Designing a minibinder against flavodoxin

The target is flavodoxin from unclassified Lachnospiraceae: MKSIIICASTHHGNTRKVVDAIAEKFGVEVVDSTVVTAKDLSDYDLIGFASGIYAANFHPSIQRFAENNLPKDKKIFYIMTSAMDKDFSKSMSGSIAGKNAECLGAFSCKGYNTFGPFKLVGGTAKGRPNEEDLAAACKFYEDIVAKL

The starting binder is: SKEKTKALMKFLEKLIEKTENPEYKQAFRDIYKMLKGGLKNLEEEDLEDFYKFNASIVAELIKKLANQ

The two are predicted to dock like this:
């Protein structure tokens, strides 16, 4: 089984912390969509898309990467960090349209946020992602692999 | 809860227009954008929590602005 996680992380590096915990524990390849815009994904059995949430959307670089690089008939999953730990993966629906992708699940946790209006209220989710969040993300990844 | 979210967005339109402090004006615009994205990208059950979260931020910003 060969897997890869495509990651867009800016600001406080919240999403990268989560992805790095998974990659370190399970030996998963990681690619930064803000730097790498093209990659042949045909040999991967499992493809993850990981992003911080900006105005209730995945980062544009992840959206473009998925649109341009995701082959048909792949198994995918999502990882998100945001001010709220809600599932914003519907924002990816346009990027994967026509790909016949099978989404095996989505993980979300809070990430420290001082951007925009949150700056004026002293930030949100300070200290997140924490060790419990990282452990939950690793458990999520194990559960995704078990569905293969 | 789509109706509550849309009502808050309409309230924000007026608040943005009336707010002179540029930092608070931009914060209200940012919340407007977040609510718009939430209407598009969140399921109904999550949209209610998202509305409450953003409404509380708007309320806090209004209080801070009134105390200046």
């Amino acid at each position: 089984m060969k897997s890869i996680i495509i990651c867009a992380s800016t600001h406080h590096g919240n999403t990268r912390k989560v992805v790095d915990a998974i990659a370190e524990k399970f030996g998963v390849e990681v690619v930064d969509s803000t730097v790498v815009t093209a990659k042949d994904l045909s040999d991967y059995d499992l493809i993850g898309f990981a992003s911080g949430i900006y105005a209730a959307n995945f980062h544009p670089s992840i959206q473009r990467f998925a649109e341009n690089n995701l082959p048909k008939d792949k198994k995918i999953f999502y990882i998100m960090t945001s001010a709220m730990d809600k599932d914003f993966s519907k924002s990816m629906s346009g990027s994967i349209a026509g790909k016949n992708a099978e989404c095996l699940g989505a993980f979300s946790c809070k990430g420290y946020n001082t951007f925009g209006p949150f700056k004026l209220v002293g930030g949100t989710a300070k200290g997140r992602p924490n060790e419990e969040d990282l452990a939950a993300a690793c458990k999520f990844y194990e559960d995704i692999v078990a569905k293969l | 809860s789509k109706e509550k979210t849309k009502a808050l967005m309409k309230f924000l339109e007026k608040l943005i227009e009336k707010t002179e402090n540029p930092e608070y004006k931009q914060a209200f615009r940012d919340i407007y954008k977040m609510l718009k994205g939430g209407l598009k990208n969140l399921e109904e059950e999550d949209l209610e929590d998202f509305y409450k979260f953003n409404a509380s931020i708007v309320a806090e910003l209004i209080k801070k602005l009134a105390n200046q």

All structures and effects on binding here come from computation, not experiment.

Problem. Assess whether this variant damages binding: tyrosine in place of Gly38 in helix 2, with glutamate for Asp49, leucine for Ile57 and leucine for Lys64 in helix 3. On the target, Gly38 grazes Ala56, Asp49 forms a salt bridge with Lys86, Ile57 touches Phe118 and Val121, and Lys64 touches Val121.

Solution. It does; predicted binding suffers, and the starting design remains the parent sequence. Leu57 adds target Pro117 and Glu49 keeps the bridge, but binder Asn41 loses its hydrogen bond to target Ala56. Bulky Tyr38, now against Ala56, may crowd that spot.

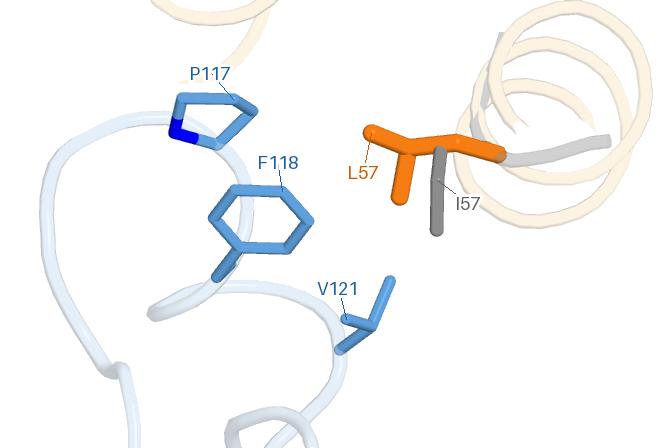
Leucine (orange) in place of Ile57 (gray), with target Pro117, Phe118 and Val121 (blue). Only one of the repeated predictions is pictured each time, with dashes for its possible hydrogen bonds; some don't hold up in repeat predictions, and the text doesn't count them.

Problem. How would binding shift with tryptophan in place of Tyr24, valine for Asn41 and arginine for Glu60? Tyr24, in helix 2, rests on target Leu120. Asn41, ending that helix, hydrogen-bonds to target Ala56 and Asn57, while Glu60 in helix 3 touches target Val121.

Solution. It would probably strengthen, and this becomes the parent sequence. Trp24 offers Leu120 a broader ring, and Val41 trades hydrogen bonds for packing against target Phe88, Lys90 and Ser91. Arg60 hydrogen-bonds to the Val121 backbone, which glutamate, lacking a donor, cannot do. Any of these may contribute.

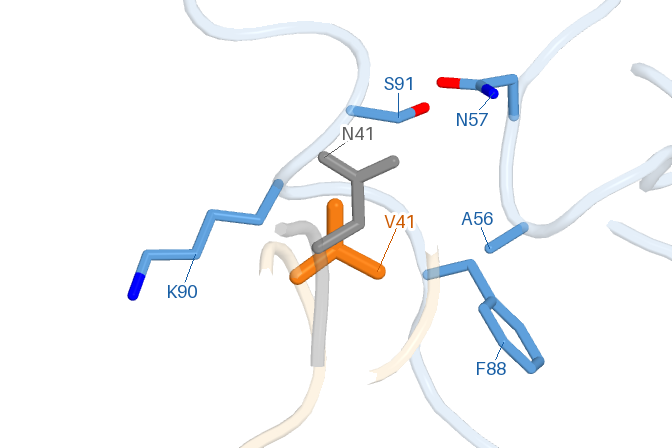
Valine in place of Asn41, with target Ala56, Asn57, Phe88, Lys90 and Ser91.

Problem. Might valine in place of Ile31 and methionine for Asn54 make a weaker binder? Ile31, in helix 2, meets target Pro117; Asn54, in helix 3, has no lasting target contact.

Solution. Not weaker; stronger, by prediction, and both substitutions carry forward. Val31 keeps Pro117, which binder Met34 now reaches too. Met54 stays off the target, so any benefit is presumably indirect, perhaps because methionine suits a helix better than asparagine.

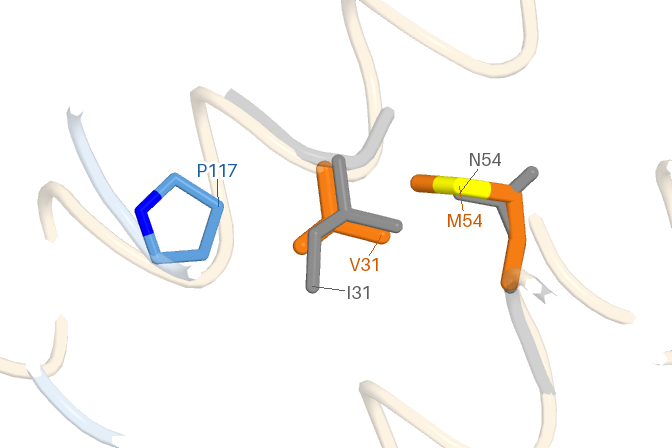
Valine in place of Ile31 and methionine in place of Asn54, with target Pro117.

Problem. Assess whether methionine in place of Ala27, glutamine for Val41, tyrosine for Glu43 and serine for Phe53 damage binding. On the target, Ala27 in helix 2 touches Pro117, Val41 lies against Phe88, Lys90 and Ser91, loop residue Glu43 pairs with Lys90, and Phe53 in helix 3 covers Ala83, Met84 and Phe118.

Solution. They do; predicted binding suffers badly, and the parent sequence stays. No reliable bound arrangement emerges, so new contacts are unknown. Stripping the Phe53 ring from a hydrophobic patch is one plausible cause.

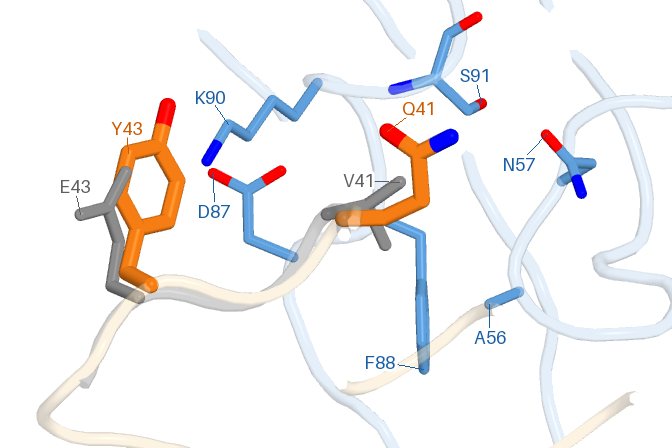
Glutamine in place of Val41 and tyrosine in place of Glu43, with target Ala56, Phe88, Lys90 and Ser91.

Problem. How would binding shift with histidine in place of Lys33 and lysine for Arg60? Lys33, in helix 2, only brushes target Ala55; Arg60 hydrogen-bonds to the target's Val121 backbone.

Solution. It would probably not shift, and the parent sequence is kept. His33 remains marginal. Lys60 touches Val121 without the hydrogen bond, suggesting that this bond is dispensable.

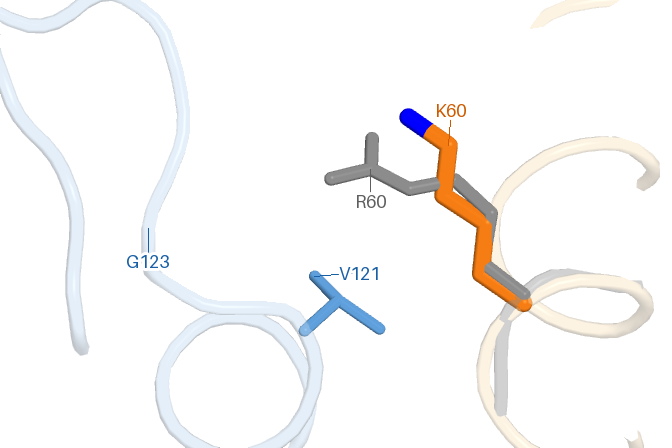
Lysine in place of Arg60, with target Val121 and Gly123.

Problem. Could you tell me whether isoleucine in place of Gly38, tryptophan for Asp46, methionine for Leu61 and isoleucine for Lys64 weaken binding? Gly38 grazes target Ala56. In helix 3, Asp46 pairs with target Lys86, Leu61 contacts target Pro117, Leu120 and Val121, and Lys64 skims the last two.

Solution. Yes, the prediction is a much weaker binder, which is set aside. Trp46 cannot form the salt bridge, Met61 loses Leu120, and binder Val41 loses its packing. Ile38 gains little, and Ile64 touches only Val121. The cost is probably shared.

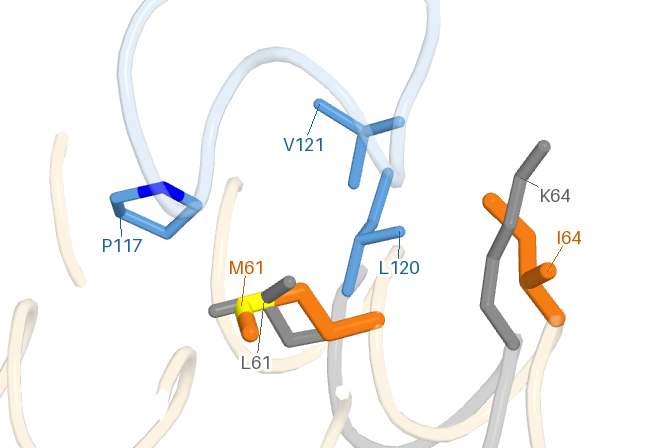
Methionine in place of Leu61 and isoleucine in place of Lys64, with target Pro117, Leu120 and Val121.

Problem. Assess whether tyrosine in place of Phe53 and glutamate for Ile57 damage binding. Both helix 3 residues touch target Phe118, and Phe53 also covers target Ala83 and Met84.

Solution. They do; predicted binding falls sharply, so neither is kept. Tyr53 retains its contacts and adds a hydrogen bond to target Thr124, but Glu57 puts a charge against Phe118. Pulling a carboxylate away from water likely costs more than that bond repays.

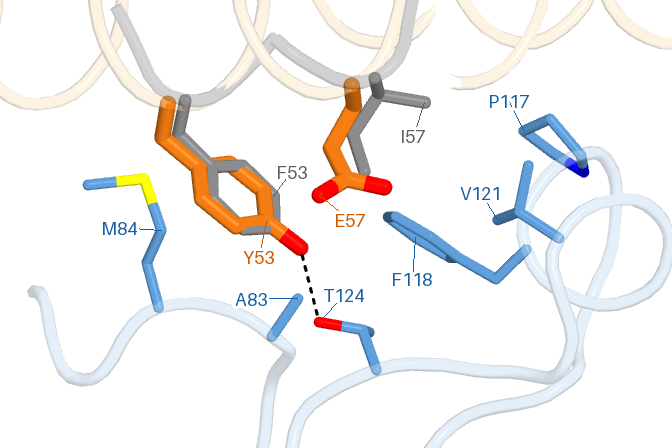
Tyrosine in place of Phe53 and glutamate in place of Ile57, with target Ala83, Met84, Phe118 and Thr124.

Problem. How would binding shift with proline in place of Asn21, asparagine for Glu43, tyrosine for Phe50 and arginine for Lys64? Of the loop residues, Asn21 makes no stable target contact and Glu43 pairs with target Lys90. In helix 3, Phe50 touches target Met84, and Lys64 skims target Leu120 and Val121.

Solution. It would probably strengthen, giving a new parent sequence. Arg64 hydrogen-bonds to the backbones of both Leu120 and Val121, as its several donors allow, and Tyr50 adds target Phe88. These gains seemingly outweigh the lost salt bridge. Pro21, still off the target, may stiffen its loop.

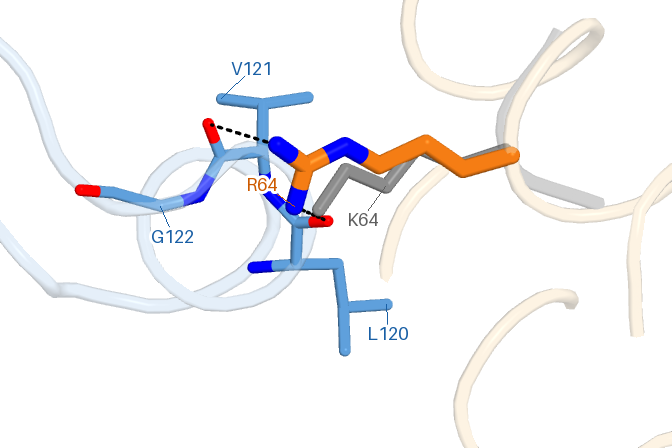
Arginine in place of Lys64, with target Leu120, Val121 and Gly122.

Problem. Might isoleucine in place of Trp24, phenylalanine for Lys33, tyrosine for Met34 and valine for Gly38 weaken binding? From helix 2, Trp24 meets target Leu120, Met34 contacts target Ala55, Pro117 and Phe118, and Lys33 and Gly38 brush target Ala55 and Ala56, respectively.

Solution. Yes, a far weaker binder is predicted, and the parent sequence stands. Ile24 and Tyr34 keep their partners, and Phe33 and Val38 make firmer contact, yet binder Arg64 loses target Val121. The added bulk may shift how the binder sits.

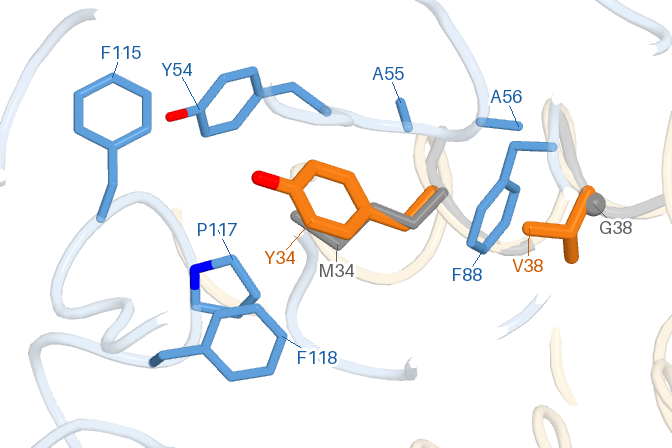
Tyrosine in place of Met34 and valine in place of Gly38, with target Ala55, Ala56, Pro117 and Phe118.

Problem. Assess whether phenylalanine in place of Trp24, asparagine for Leu42, glutamate for Asp49 and glycine for Arg64 damage binding. On the target, Trp24 touches Leu120, loop residue Leu42 rests on Phe88, Asp49 pairs with Lys86, and Arg64 bonds to the Leu120 and Val121 backbones.

Solution. They do; modelled binding suffers severely, and the variant is dropped. Phe24 and Glu49 keep their partners, but polar Asn42 leaves Phe88 and Gly64 has no side chain to bond with. Those losses are the likeliest causes.

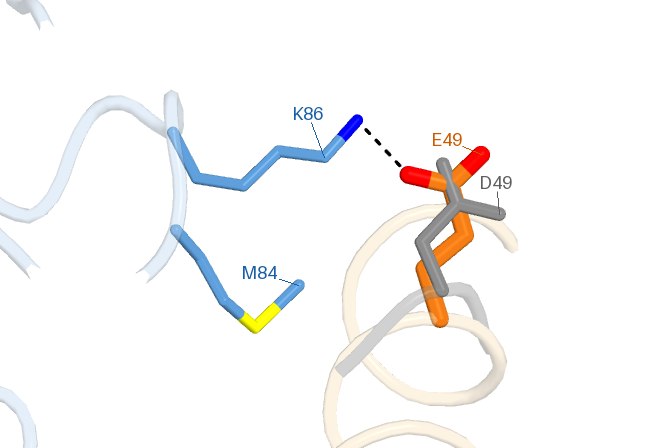
Glutamate in place of Asp49, with target Met84 and Lys86.

Problem. How would binding shift with alanine in place of Val31, arginine for Leu42 and lysine for Arg64? These currently meet the target at Pro117, at Phe88, and at the Leu120 and Val121 backbones, respectively.

Solution. It would likely weaken greatly, so the parent sequence stays. Ala31 still touches Pro117, but binder Ala27 and Asp30 slip off it. Arg42 abandons Phe88, and Lys64 bonds only to Leu120. Several anchors appear to loosen together.

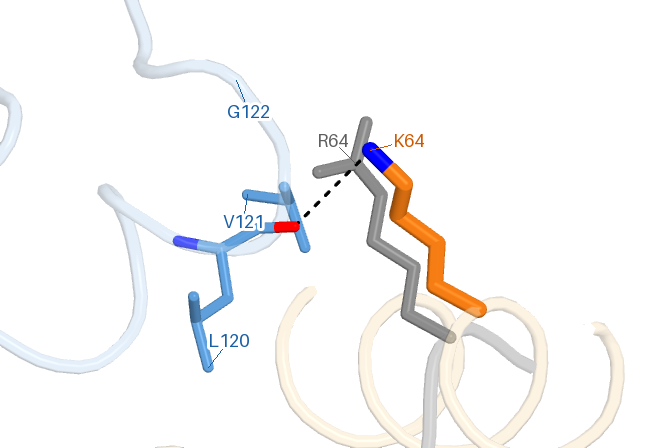
Lysine in place of Arg64, with target Leu120, Val121 and Gly122.

Problem. Do tryptophan in place of Ala27, phenylalanine for Lys33, arginine for Tyr50 and valine for Leu61 make a weaker binder? On the target, Ala27 touches Pro117, Lys33 grazes Ala55, Tyr50 covers Met84 and Phe88, and Leu61 contacts Pro117, Leu120 and Val121.

Solution. Yes, far weaker by prediction, and none is kept. The complex cannot be modelled with confidence. Tryptophan may not fit where alanine did, and arginine brings charge to a hydrophobic patch, but neither is tested alone.

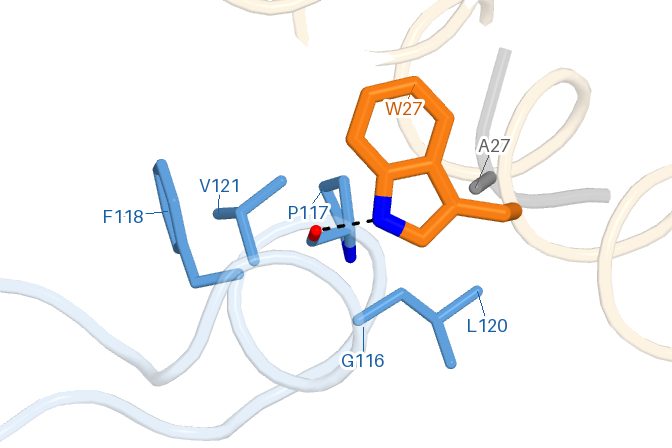
Tryptophan in place of Ala27, with target Gly116, Pro117, Phe118 and Leu120.

Problem. Assess whether methionine in place of Glu23 and tyrosine for Leu42 damage binding. Glu23, in helix 2, lies against target Leu120, and Leu42 against target Phe88.

Solution. They do; predicted binding drops steeply, leaving the parent sequence unchanged. Both keep their partners and Tyr42 adds target Lys86, though binder Val41 loses target Ser91. The ring may distort the loop, but the contacts hardly explain so large a drop.

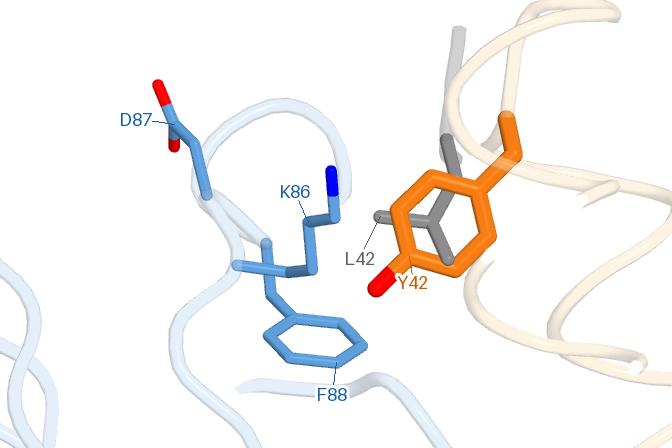
Tyrosine in place of Leu42, with target Lys86, Asp87 and Phe88.

Problem. How would binding shift with valine in place of Asp30 and methionine for Arg64? Asp30, in helix 2, touches target Pro117; Arg64 bonds to the target's Leu120 and Val121 backbones.

Solution. It would likely weaken, so neither carries forward. Val30 adds target Phe115, and Met64 lies against both of arginine's partners without hydrogen-bonding. Hydrophobic contact seems a poor replacement for those bonds.

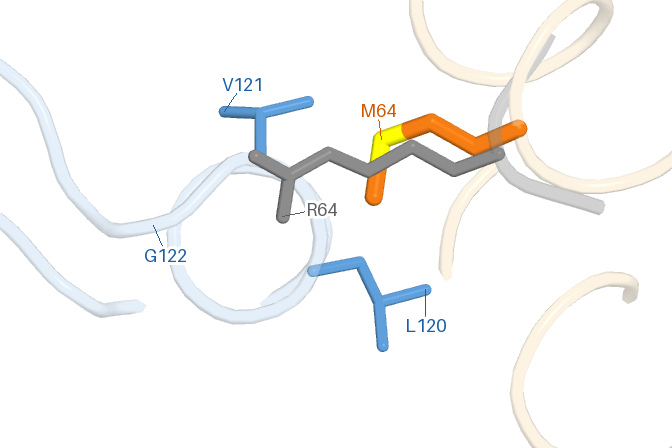
Methionine in place of Arg64, with target Leu120, Val121 and Gly122.

Problem. Might glutamate in place of Lys14, tyrosine for Trp24 and glutamate for Lys63 weaken binding? Trp24 rests on target Leu120; the lysines, in helices 1 and 3, have no lasting target contact.

Solution. Yes, a weaker binder is predicted, and the parent sequence holds. Tyr24 still meets Leu120, and the glutamates stay off the target. The smaller ring or the charge reversals could be responsible.

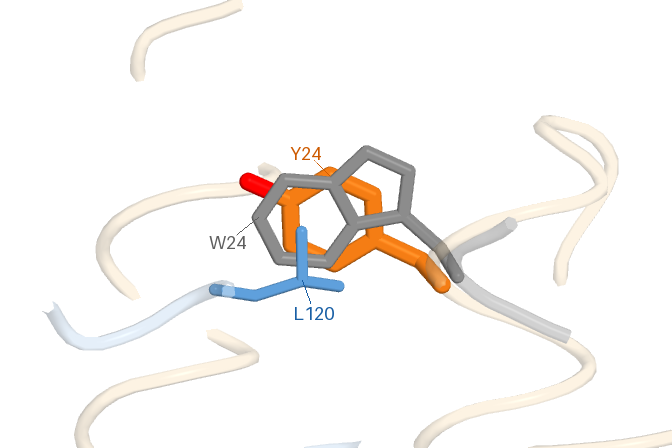
Tyrosine in place of Trp24, with target Leu120.

Problem. Assess whether tyrosine in place of Trp24, glutamate for Lys33 and glutamate for Asn43 damage binding. Trp24 touches target Leu120, Lys33 grazes target Ala55, and Asn43 makes no stable target contact.

Solution. They do; predicted binding suffers, and the variant is set aside, although Glu43 restores the salt bridge with target Lys90. Glu33 remains marginal and Tyr24 keeps Leu120. This variant and the previous one share both the smaller ring and added negative charge, so either may matter.

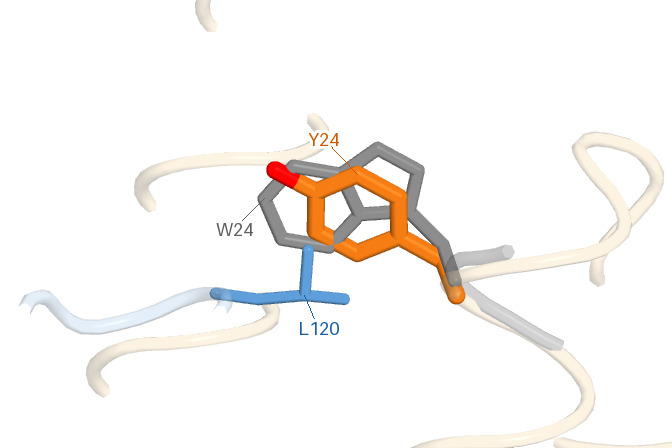
Tyrosine in place of Trp24, with target Leu120.

The best design is the eighth variant, confidently modelled and predicted to bind far better than the start: SKEKTKALMKFLEKLIEKTEPPEWKQAFRDVYKMLKGGLKVLNEEDLEDYYKFMASIVARLIKRLANQ

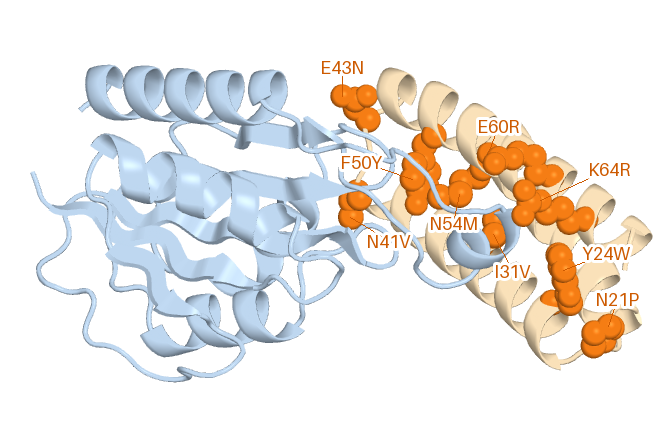
The final complex, target pale blue and binder pale orange, with side chains that differ from the start as orange spheres.

The predictions favor hydrophobic cover for target Pro117, Phe118, Leu120 and Val121, supplied by binder Trp24, small Ala27 and Val31, Met34, Ile57 and Leu61. They favor aromatic rings at binder positions 50 and 53 over target Met84 and its neighbors, Leu42 against target Phe88, and Val41 beside target Lys90 and Ser91. The favored polar anchors are binder Asp46 and Asp49 at target Lys86, and Arg64 at the target's Leu120 and Val121 backbones. Binder position 60 appears to accept arginine or lysine, and the salt bridge to target Lys90 seems optional.

Although every variant combines substitutions, the predictions argue against bulk at binder positions 27 and 38, charge at 50 or 57, and giving up Leu42 or Arg64.